The surface that the binder covered on its target, a DUF2750 domain-containing protein from Alteromonadaceae, ran from an exposed strand and its adjoining loop to a hydrophobic patch between helices, bordered by acidic side chains. The binder was a 72-residue minibinder that met this surface with two strands and two helices. All structures and binding outcomes described here came from computation rather than experiment.

Target sequence: MNEISQENFLALSKMLPELRFEYALTQMIEKQSLWGLYGENGWVMLKADDDACIPIWPHKEFAEAWVKNEFPDCQPKQIDFVEWIGTWLPGMKNNNTLVLVFPLGDDEEGIMLEAEEMIDCIEEDLKKLAANDPS

Starting binder: SALEFYFYMTLYFRNEDGDEEEELEAEYEELKRELEEAFRNGDVEEIIFLIRYMFDRFSEYITFDPGVREAQ

Predicted structure:
Amino acid sequence: MNEISQENFLALSKMLPELRFEYALTQMIEKQSLWGLYGENGWVMLKADDDACIPIWPHKEFAEAWVKNEFPDCQPKQIDFVEWIGTWLPGMKNNNTLVLVFPLGDDEEGIMLEAEEMIDCIEEDLKKLAANDPS
Amino acid sequence: SALEFYFYMTLYFRNEDGDEEEELEAEYEELKRELEEAFRNGDVEEIIFLIRYMFDRFSEYITFDPGVREAQ
């Protein structure tokens, strides 16, 4: 059970989108998973201004908070990190679908990027984590 | 924004050129196992190689099916 404390929930909710993005990258690598939304007939995709995107979160509680207001039949669903890299991101590139990282409820959008940009960021974060963790 | 649309989609791993690519699916599954092992070993160089290789190799063969989700 990977619950975060209420204190951490509030602290993360106050971060700017760029900091939430960096936090989410590190979390999905370290926990080997992330969270999307699942509805009656599959995963949830959002469409804004002709662009399609898939929202993701580092913790279930944020996905729950985000969906609670308007999508009562949707629920957080865990995505395995290997599946994210090996299936989701390649497929999202092929279907011109962007990644929306760690959006907050009615308040703030998350960082939005292309699937290849997400792969680039993951590789950079892996290099940083390896360099900063000598043990 | 003024308008937001929600689509349900089912994530399927599919070959774009038809149903004769079962060998590709088997290769994909084997590479996933190799990536999992590289993470367990902390082999960052292998992880980065596999991530890039799988992204470049499989992007054209994986299809999302957003139009099937739901009559709406």

At the start, the binder's first strand lay along target residues Asn41 to Lys47, and its first helix crossed target Phe81 to Thr87. Its second helix set Ile51 and Phe55 against target Ile119 and nearby residues, while its second strand placed Phe64 beside target Gly91 and Met92. Each mutant was made from, and compared with, the best binder so far, called the parent.

I51R+F58Y+E70A was predicted to be unfavorable for binding. Binder Arg51 kept the isoleucine's contacts with target Ile85 and Ile119 and added a salt bridge to Glu123, but binder Arg52 lost its bridge to target Asp120 and sat near the like charge of target Lys127. The other mutated positions hardly reached the target, so a charge on the hydrophobic patch was a plausible cause.

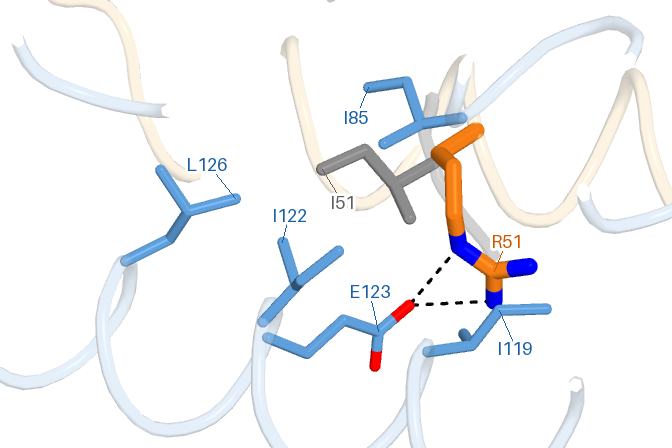
I51R, with the old side chain gray, the new one orange, and target residues including Ile85, Ile119 and Glu123 blue. Throughout, dashed lines are the polar contacts of just the one model drawn; the text counts only contacts that most of the models share.

Following F7H+F39Y+I51R, the modelled complex showed impaired binding. Binder His7 and Tyr39 gained hydrogen bonds to the backbone of target Met45 and Ile29, respectively. Binder Arg51 again paired with target Glu123, this time leaving Ile85, and the bridge to target Asp120 again disappeared. The repetition cast suspicion on the arginine without isolating it.

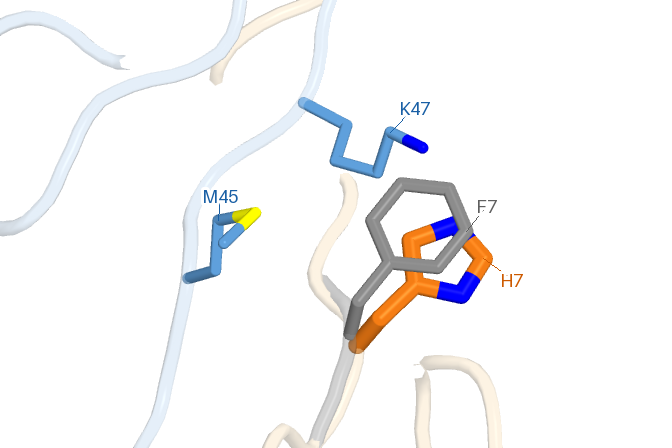
F7H beside target Met45 and Lys47.

F39R+I48F+E70L probably left the binder holding the target less tightly, according to the prediction. Binder Arg39 hydrogen-bonded to target Gln32 but gave up the aromatic contact with target Phe81. That loss may have outweighed the new contacts of binder Phe48 with target Leu126 and binder Leu70 with target Phe71.

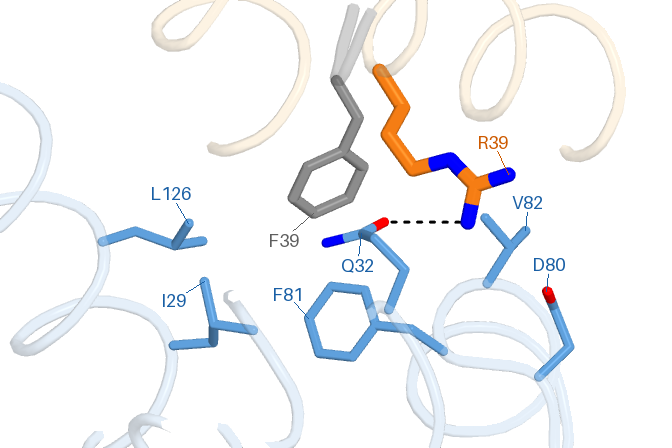
F39R among target Gln32, Phe81 and Val82.

For the F5I+L35F+R69T mutant, the computed interface bound much as before. Binder position 5 traded target Lys47 for Phe71, and binder Phe35 reached target Phe81 while retaining Val82 and Ile85. Position 69 stayed peripheral. The extra bulk on the first helix brought no evident net benefit.

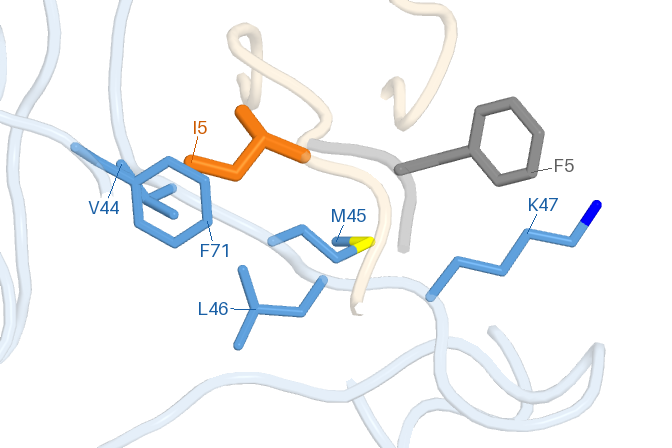
F5I near target Met45, Lys47 and Phe71.

With F7Y+I62R+F64Y, the binder likely ranked alongside the parent in predicted binding. Binder Arg62 gained hydrogen bonds to target Gly86 and Thr87. Binder Tyr64 gained one to target Thr97, but lacked the phenylalanine's contacts with Ile54 and Met92. Polar gains and nonpolar losses may have cancelled.

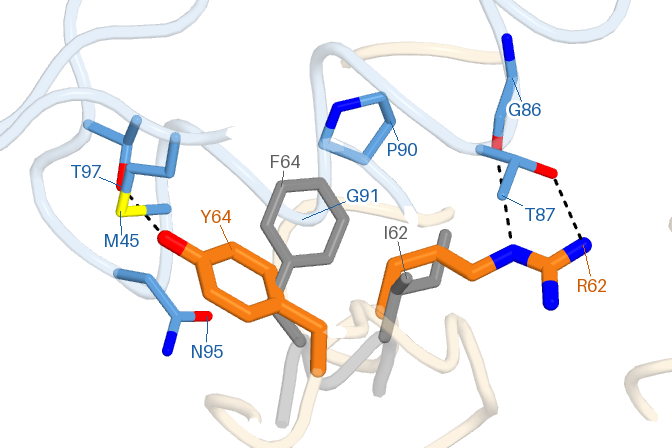
F64Y and I62R with target Gly86, Thr87, Asn95 and Thr97.

F39W+F55Q+F64L was computed to be unfavorable for binding. Binder Phe55 had spanned target Leu89, Pro90, Lys93, Ala115, Glu116 and Ile119, whereas glutamine reached only Pro90, Lys93 and Ile119. Binder Trp39 broadened its contacts, and Leu64 lost target Ile54 and Met92. Thinner hydrophobic cover at position 55 was one reasonable explanation.

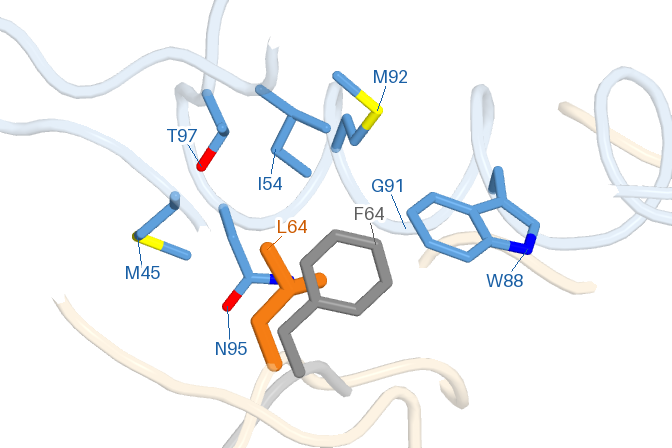
F64L amid target Met45, Ile54, Gly91 and Met92.

Following Y28Q+E36W+R69L, the complex showed essentially unchanged predicted binding. Binder Gln28 preserved the tyrosine's hydrogen bonds to target Gly86 and Thr87, suggesting that the ring was dispensable. Binder Trp36 removed a negative charge from beside target Asp80, but only grazed Val82 and offered little in the glutamate's place.

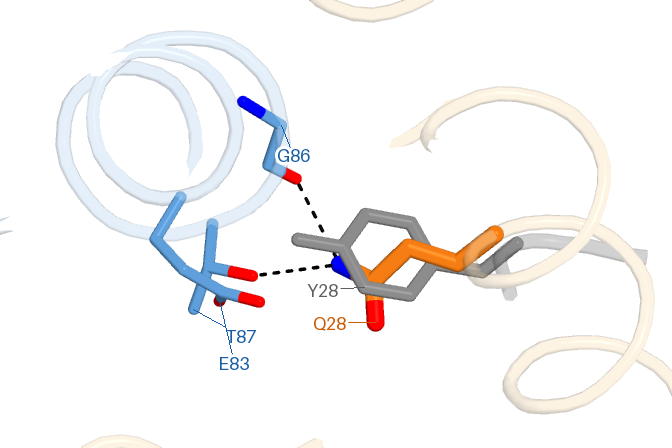
Y28Q next to target Glu83, Gly86 and Thr87.

In the model, F7L+F55H+I62D probably loosened the binder's hold. Binder His55 hydrogen-bonded to target Glu116 but lost Pro90. Binder Asp62 gave up the isoleucine's packing against target Thr87 and Gly91, along with the backbone hydrogen bond to Asn94. These polar replacements may have cost more than binder Leu7 gained at target Trp43 and Ile54.

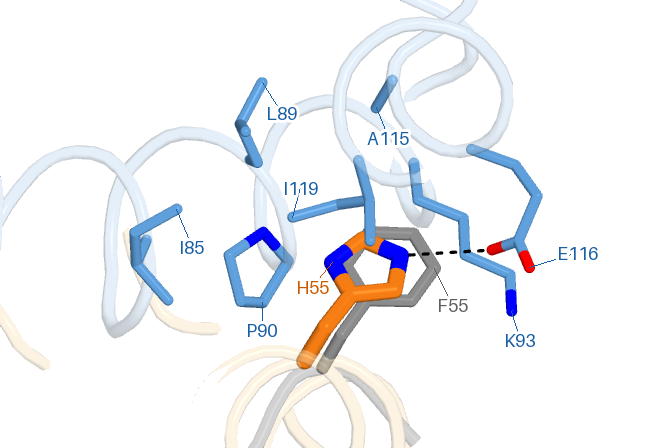
F55H facing target Leu89, Pro90, Glu116 and Ile119.

For the F7Y+L35A+E60R mutant, the interface was expected to bind about as well as the parent's. Binder Tyr7 added a backbone hydrogen bond with target Met45, while the short Ala35 no longer reached target Ile85 and Arg60 remained marginal. Better strand pairing perhaps offset the lost packing.

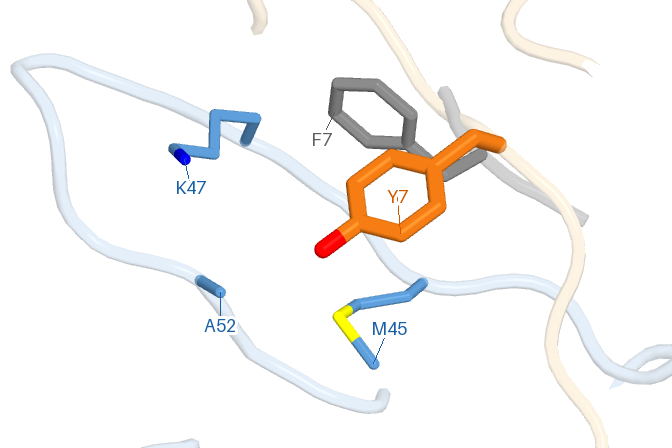
F7Y alongside target Met45, Lys47 and Ala52.

With M9L+E36R+I51M, the binder likely ranked above the parent in predicted binding, and this mutant became the new parent. Binder Glu36 had faced the like charge of target Asp80, whereas arginine formed salt bridges with Asp80 and Glu83. The flexible binder Met51 kept target Ile85 and Ile119 and extended to Ile122 and Glu123. Binder Leu9 met target Trp88, where methionine had made no lasting contact. Each change made chemical sense, but their contributions could not be separated.

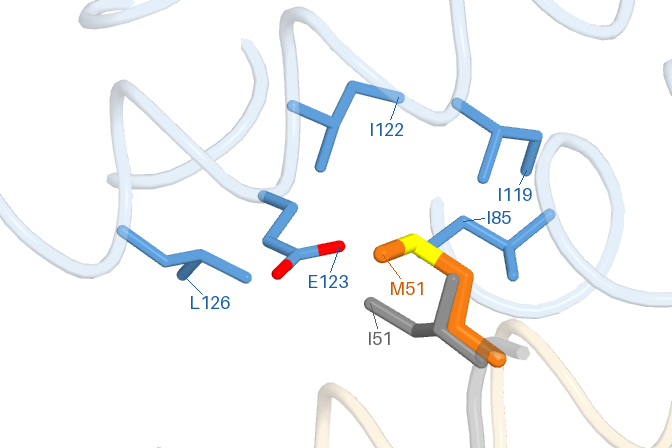
I51M against target Ile85, Ile119, Ile122 and Glu123.

F39V+T63A+R69Y was predicted to be neutral for binding. Binder Val39 lost target Ile85 but still touched Gln32, Phe81 and Val82, so a smaller hydrophobic residue seemed adequate there. Binder positions 63 and 69 had little contact to lose.

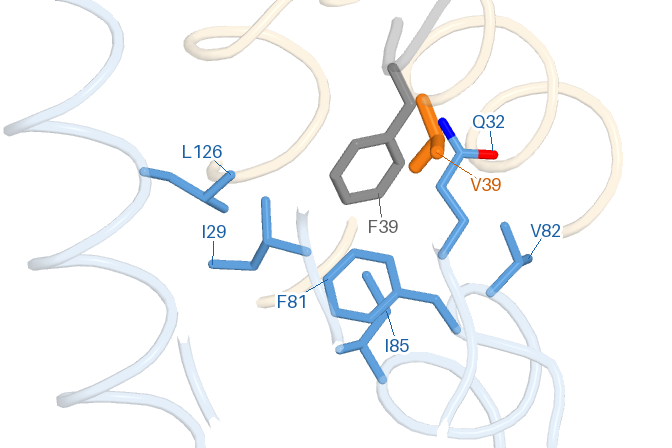
F39V with target Gln32, Phe81, Val82 and Ile85.

Following L3Y+Y8K+M54I, the modelled complex showed little change in binding. Binder residue 3 held target Lys47 through a backbone hydrogen bond, which survived the side-chain swap. Binder Lys8 shed most of the tyrosine's contact with target Asn41 and Gly42, while binder Ile54 settled against target Gly86.

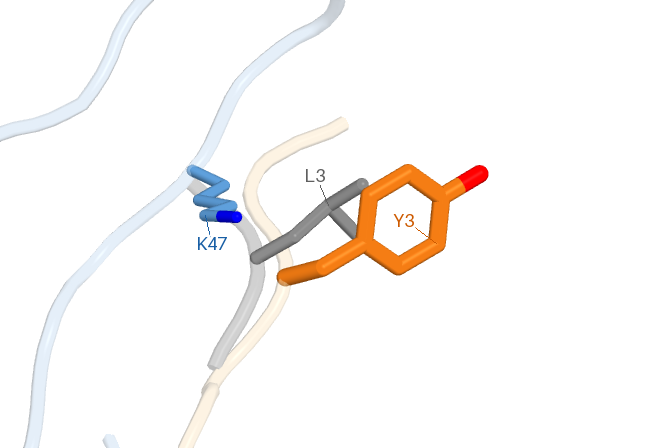
L3Y beside target Lys47.

A2I+F39Y+F55Y probably left the binder just as tightly bound in the model. Binder Tyr55 retained all of the phenylalanine's packing and added a hydrogen bond to the backbone of target Glu116. Binder Tyr39 bonded to the backbone of target Ile29 but lost Val82 and Ile85, and binder Ile2 met target Leu46. New hydrogen bonds may have gained little because they replace bonds to water.

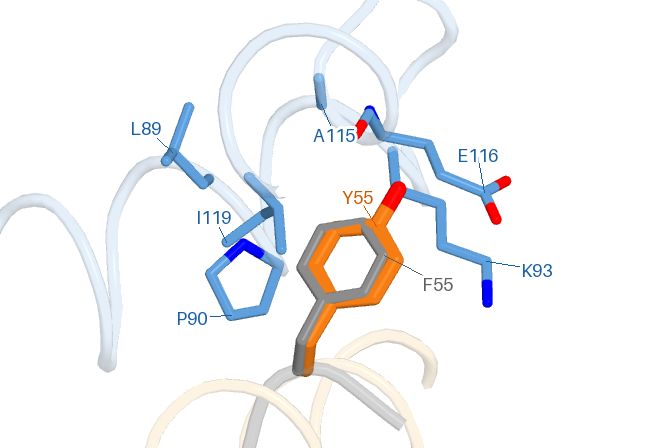
F55Y among target Leu89, Lys93, Glu116 and Ile119.

For the Y6N+I48Q+M51F mutant, the computed interface bound worse. Binder Asn6 hydrogen-bonded to target Asn41 but lost the tyrosine's reach to Gly39, Val44 and Cys74, and binder Gln48 lost target Glu123. Binder Phe51 touched the same residues as methionine, so the contacts pointed more toward positions 6 and 48, without clearing the rigid ring.

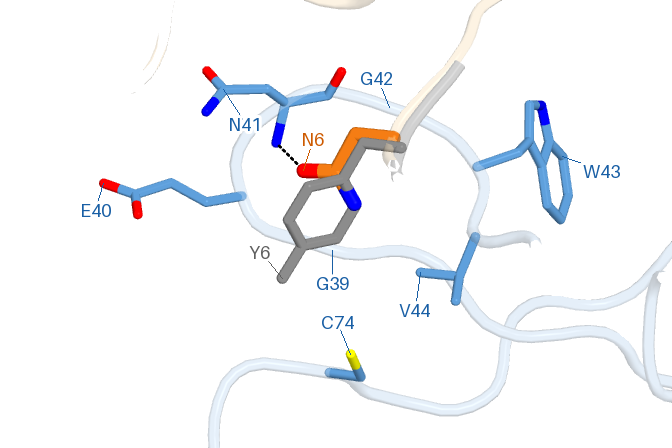
Y6N near target Gly39, Asn41, Val44 and Cys74.

With E4Y+L35T+M51N, the binder likely fell below the parent in predicted binding. Binder Tyr4 added contacts with target Val44 and Leu46. However, binder Thr35 lost target Ile85, and binder Asn51 lost target Ile122 and Glu123. Since alanine at position 35 had been tolerated earlier, the short polar residue at 51 was the stronger suspect.

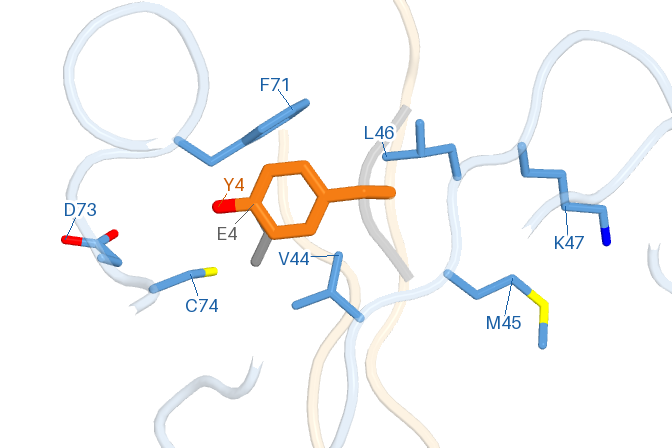
E4Y next to target Val44, Leu46 and Phe71.

Y8L+M54F+F55I was computed to be neutral for binding. Binder Ile55 lost target Leu89 and Ile119 but kept Pro90, Lys93, Ala115 and Glu116. Binder Phe54 rested on target Gly86, while Leu8 only skimmed the target's loop. In this combination at least, position 55 could do without a ring.

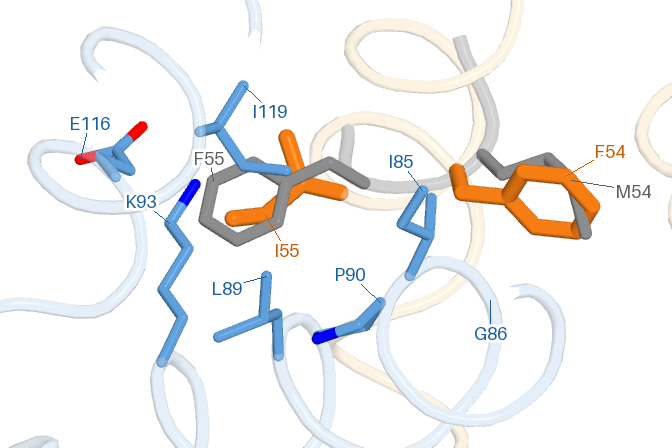
F55I and M54F with target Gly86, Pro90, Lys93 and Ile119.

Following L3E+K32M+F64L, the complex showed improved predicted binding, and these mutations were carried forward. Binder Met32 replaced the lysine's salt bridge to target Glu83 with packing across Val82, Glu83 and Gly86, perhaps affordable because binder Arg36 already paired with that glutamate. Binder Glu3 kept the backbone bond to target Lys47, and binder Ser59 gained a hydrogen bond to target Pro90. Binder Leu64 lost target Ile54 but, unlike in the earlier F64L mutant, retained Met92. No single mutation could be credited.

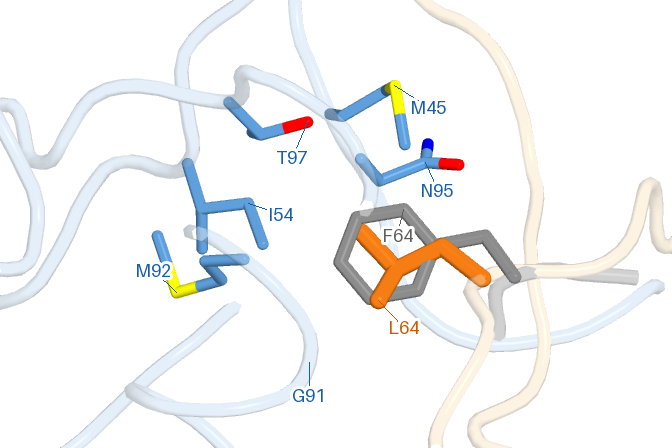
F64L surrounded by target Met45, Ile54, Met92 and Thr97.

E3Q+Y6L+L64I probably weakened the binder's modelled grip. Binder Leu6 lost the tyrosine's contacts with target Gly39 and Asn41, and binder Ser59 lost its hydrogen bond to target Pro90. Binder Gln3 and Ile64 kept their partners, the latter adding a backbone bond to target Asn95. As with Y6N, reduced coverage of the target's strand and loop was a possible cause.

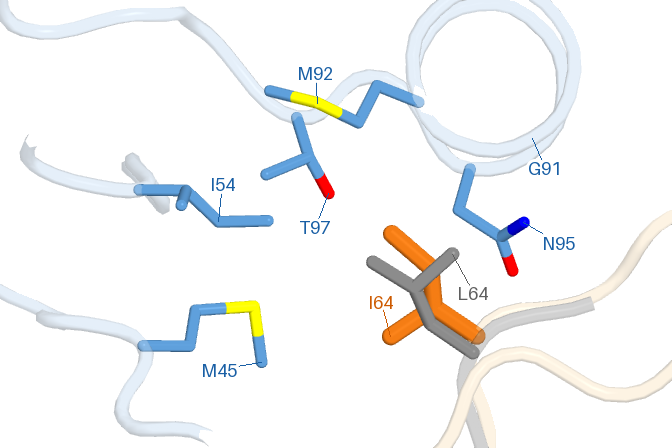
L64I amid target Met45, Gly91, Met92 and Asn95.

For the A2I+R69Y+A71P mutant, the interface was predicted to bind much like the parent's. Binder Ile2 packed against target Leu46, which alanine had only brushed. Binder Tyr69 grazed target Asn41 and binder Pro71 found no stable partner, consistent with the chain ends contributing little.

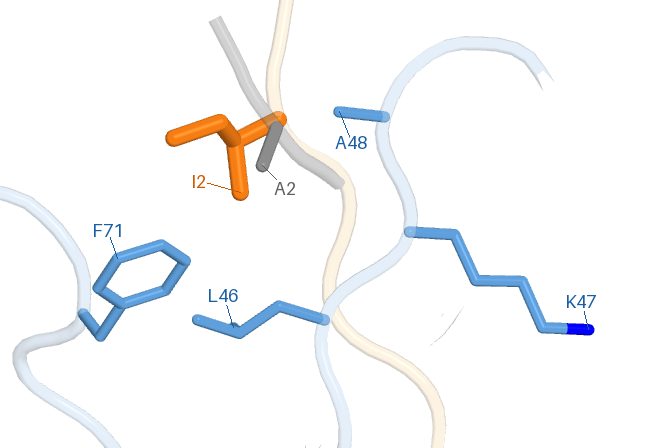
A2I near target Leu46, Lys47, Ala48 and Phe71.

The best design overall carried L3E+M9L+K32M+E36R+I51M+F64L. It was predicted to bind better than the starting binder, and its interface was modelled with confidence.

Final binder: SAEEFYFYLTLYFRNEDGDEEEELEAEYEELMRELREAFRNGDVEEIIFLMRYMFDRFSEYITLDPGVREAQ

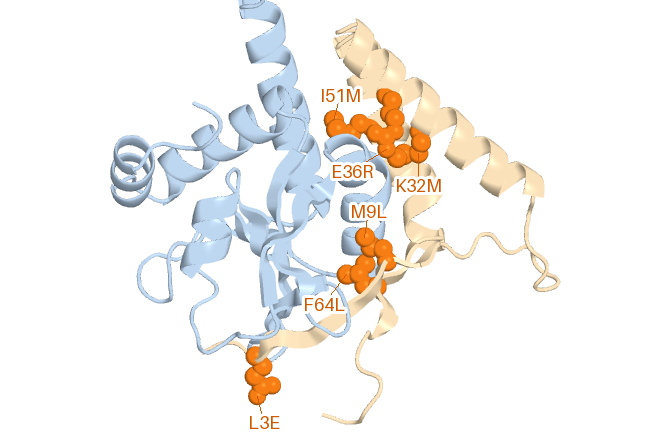
The whole final complex, with the target pale blue, the binder pale orange, and side chains that differ from the start as orange spheres.

Taken together, the predictions favored hydrophobic cover of the target's helices with positive charge at their acidic border, although every preference was inferred from combined mutations. Binder position 51 did best with methionine against target Ile85, Ile119 and Ile122. Position 55 accepted phenylalanine, tyrosine or isoleucine over target Pro90 and Ala115, and position 39 accepted phenylalanine, tyrosine or valine beside target Phe81. At the border, the best design paired binder Arg36 with target Asp80 and Glu83, and binder Arg52 with target Asp120 and Glu123, while binder Met32 lay across target Val82.

Along the target's strand, the favored arrangement combined backbone pairing with binder Tyr6 and Phe7, and placed binder Leu9 on target Trp88. Binder Ile62 and Leu64 covered the region around target Gly91, though the leucine appeared in both a weaker and a stronger predicted binder. The predictions argued for avoiding arginine or asparagine at binder position 51, glutamine or histidine at 55, aspartate at 62 and smaller residues at 6, and for caution in replacing Ile48. Added hydrogen bonds or contacts near the chain ends were not enough to signal better predicted binding.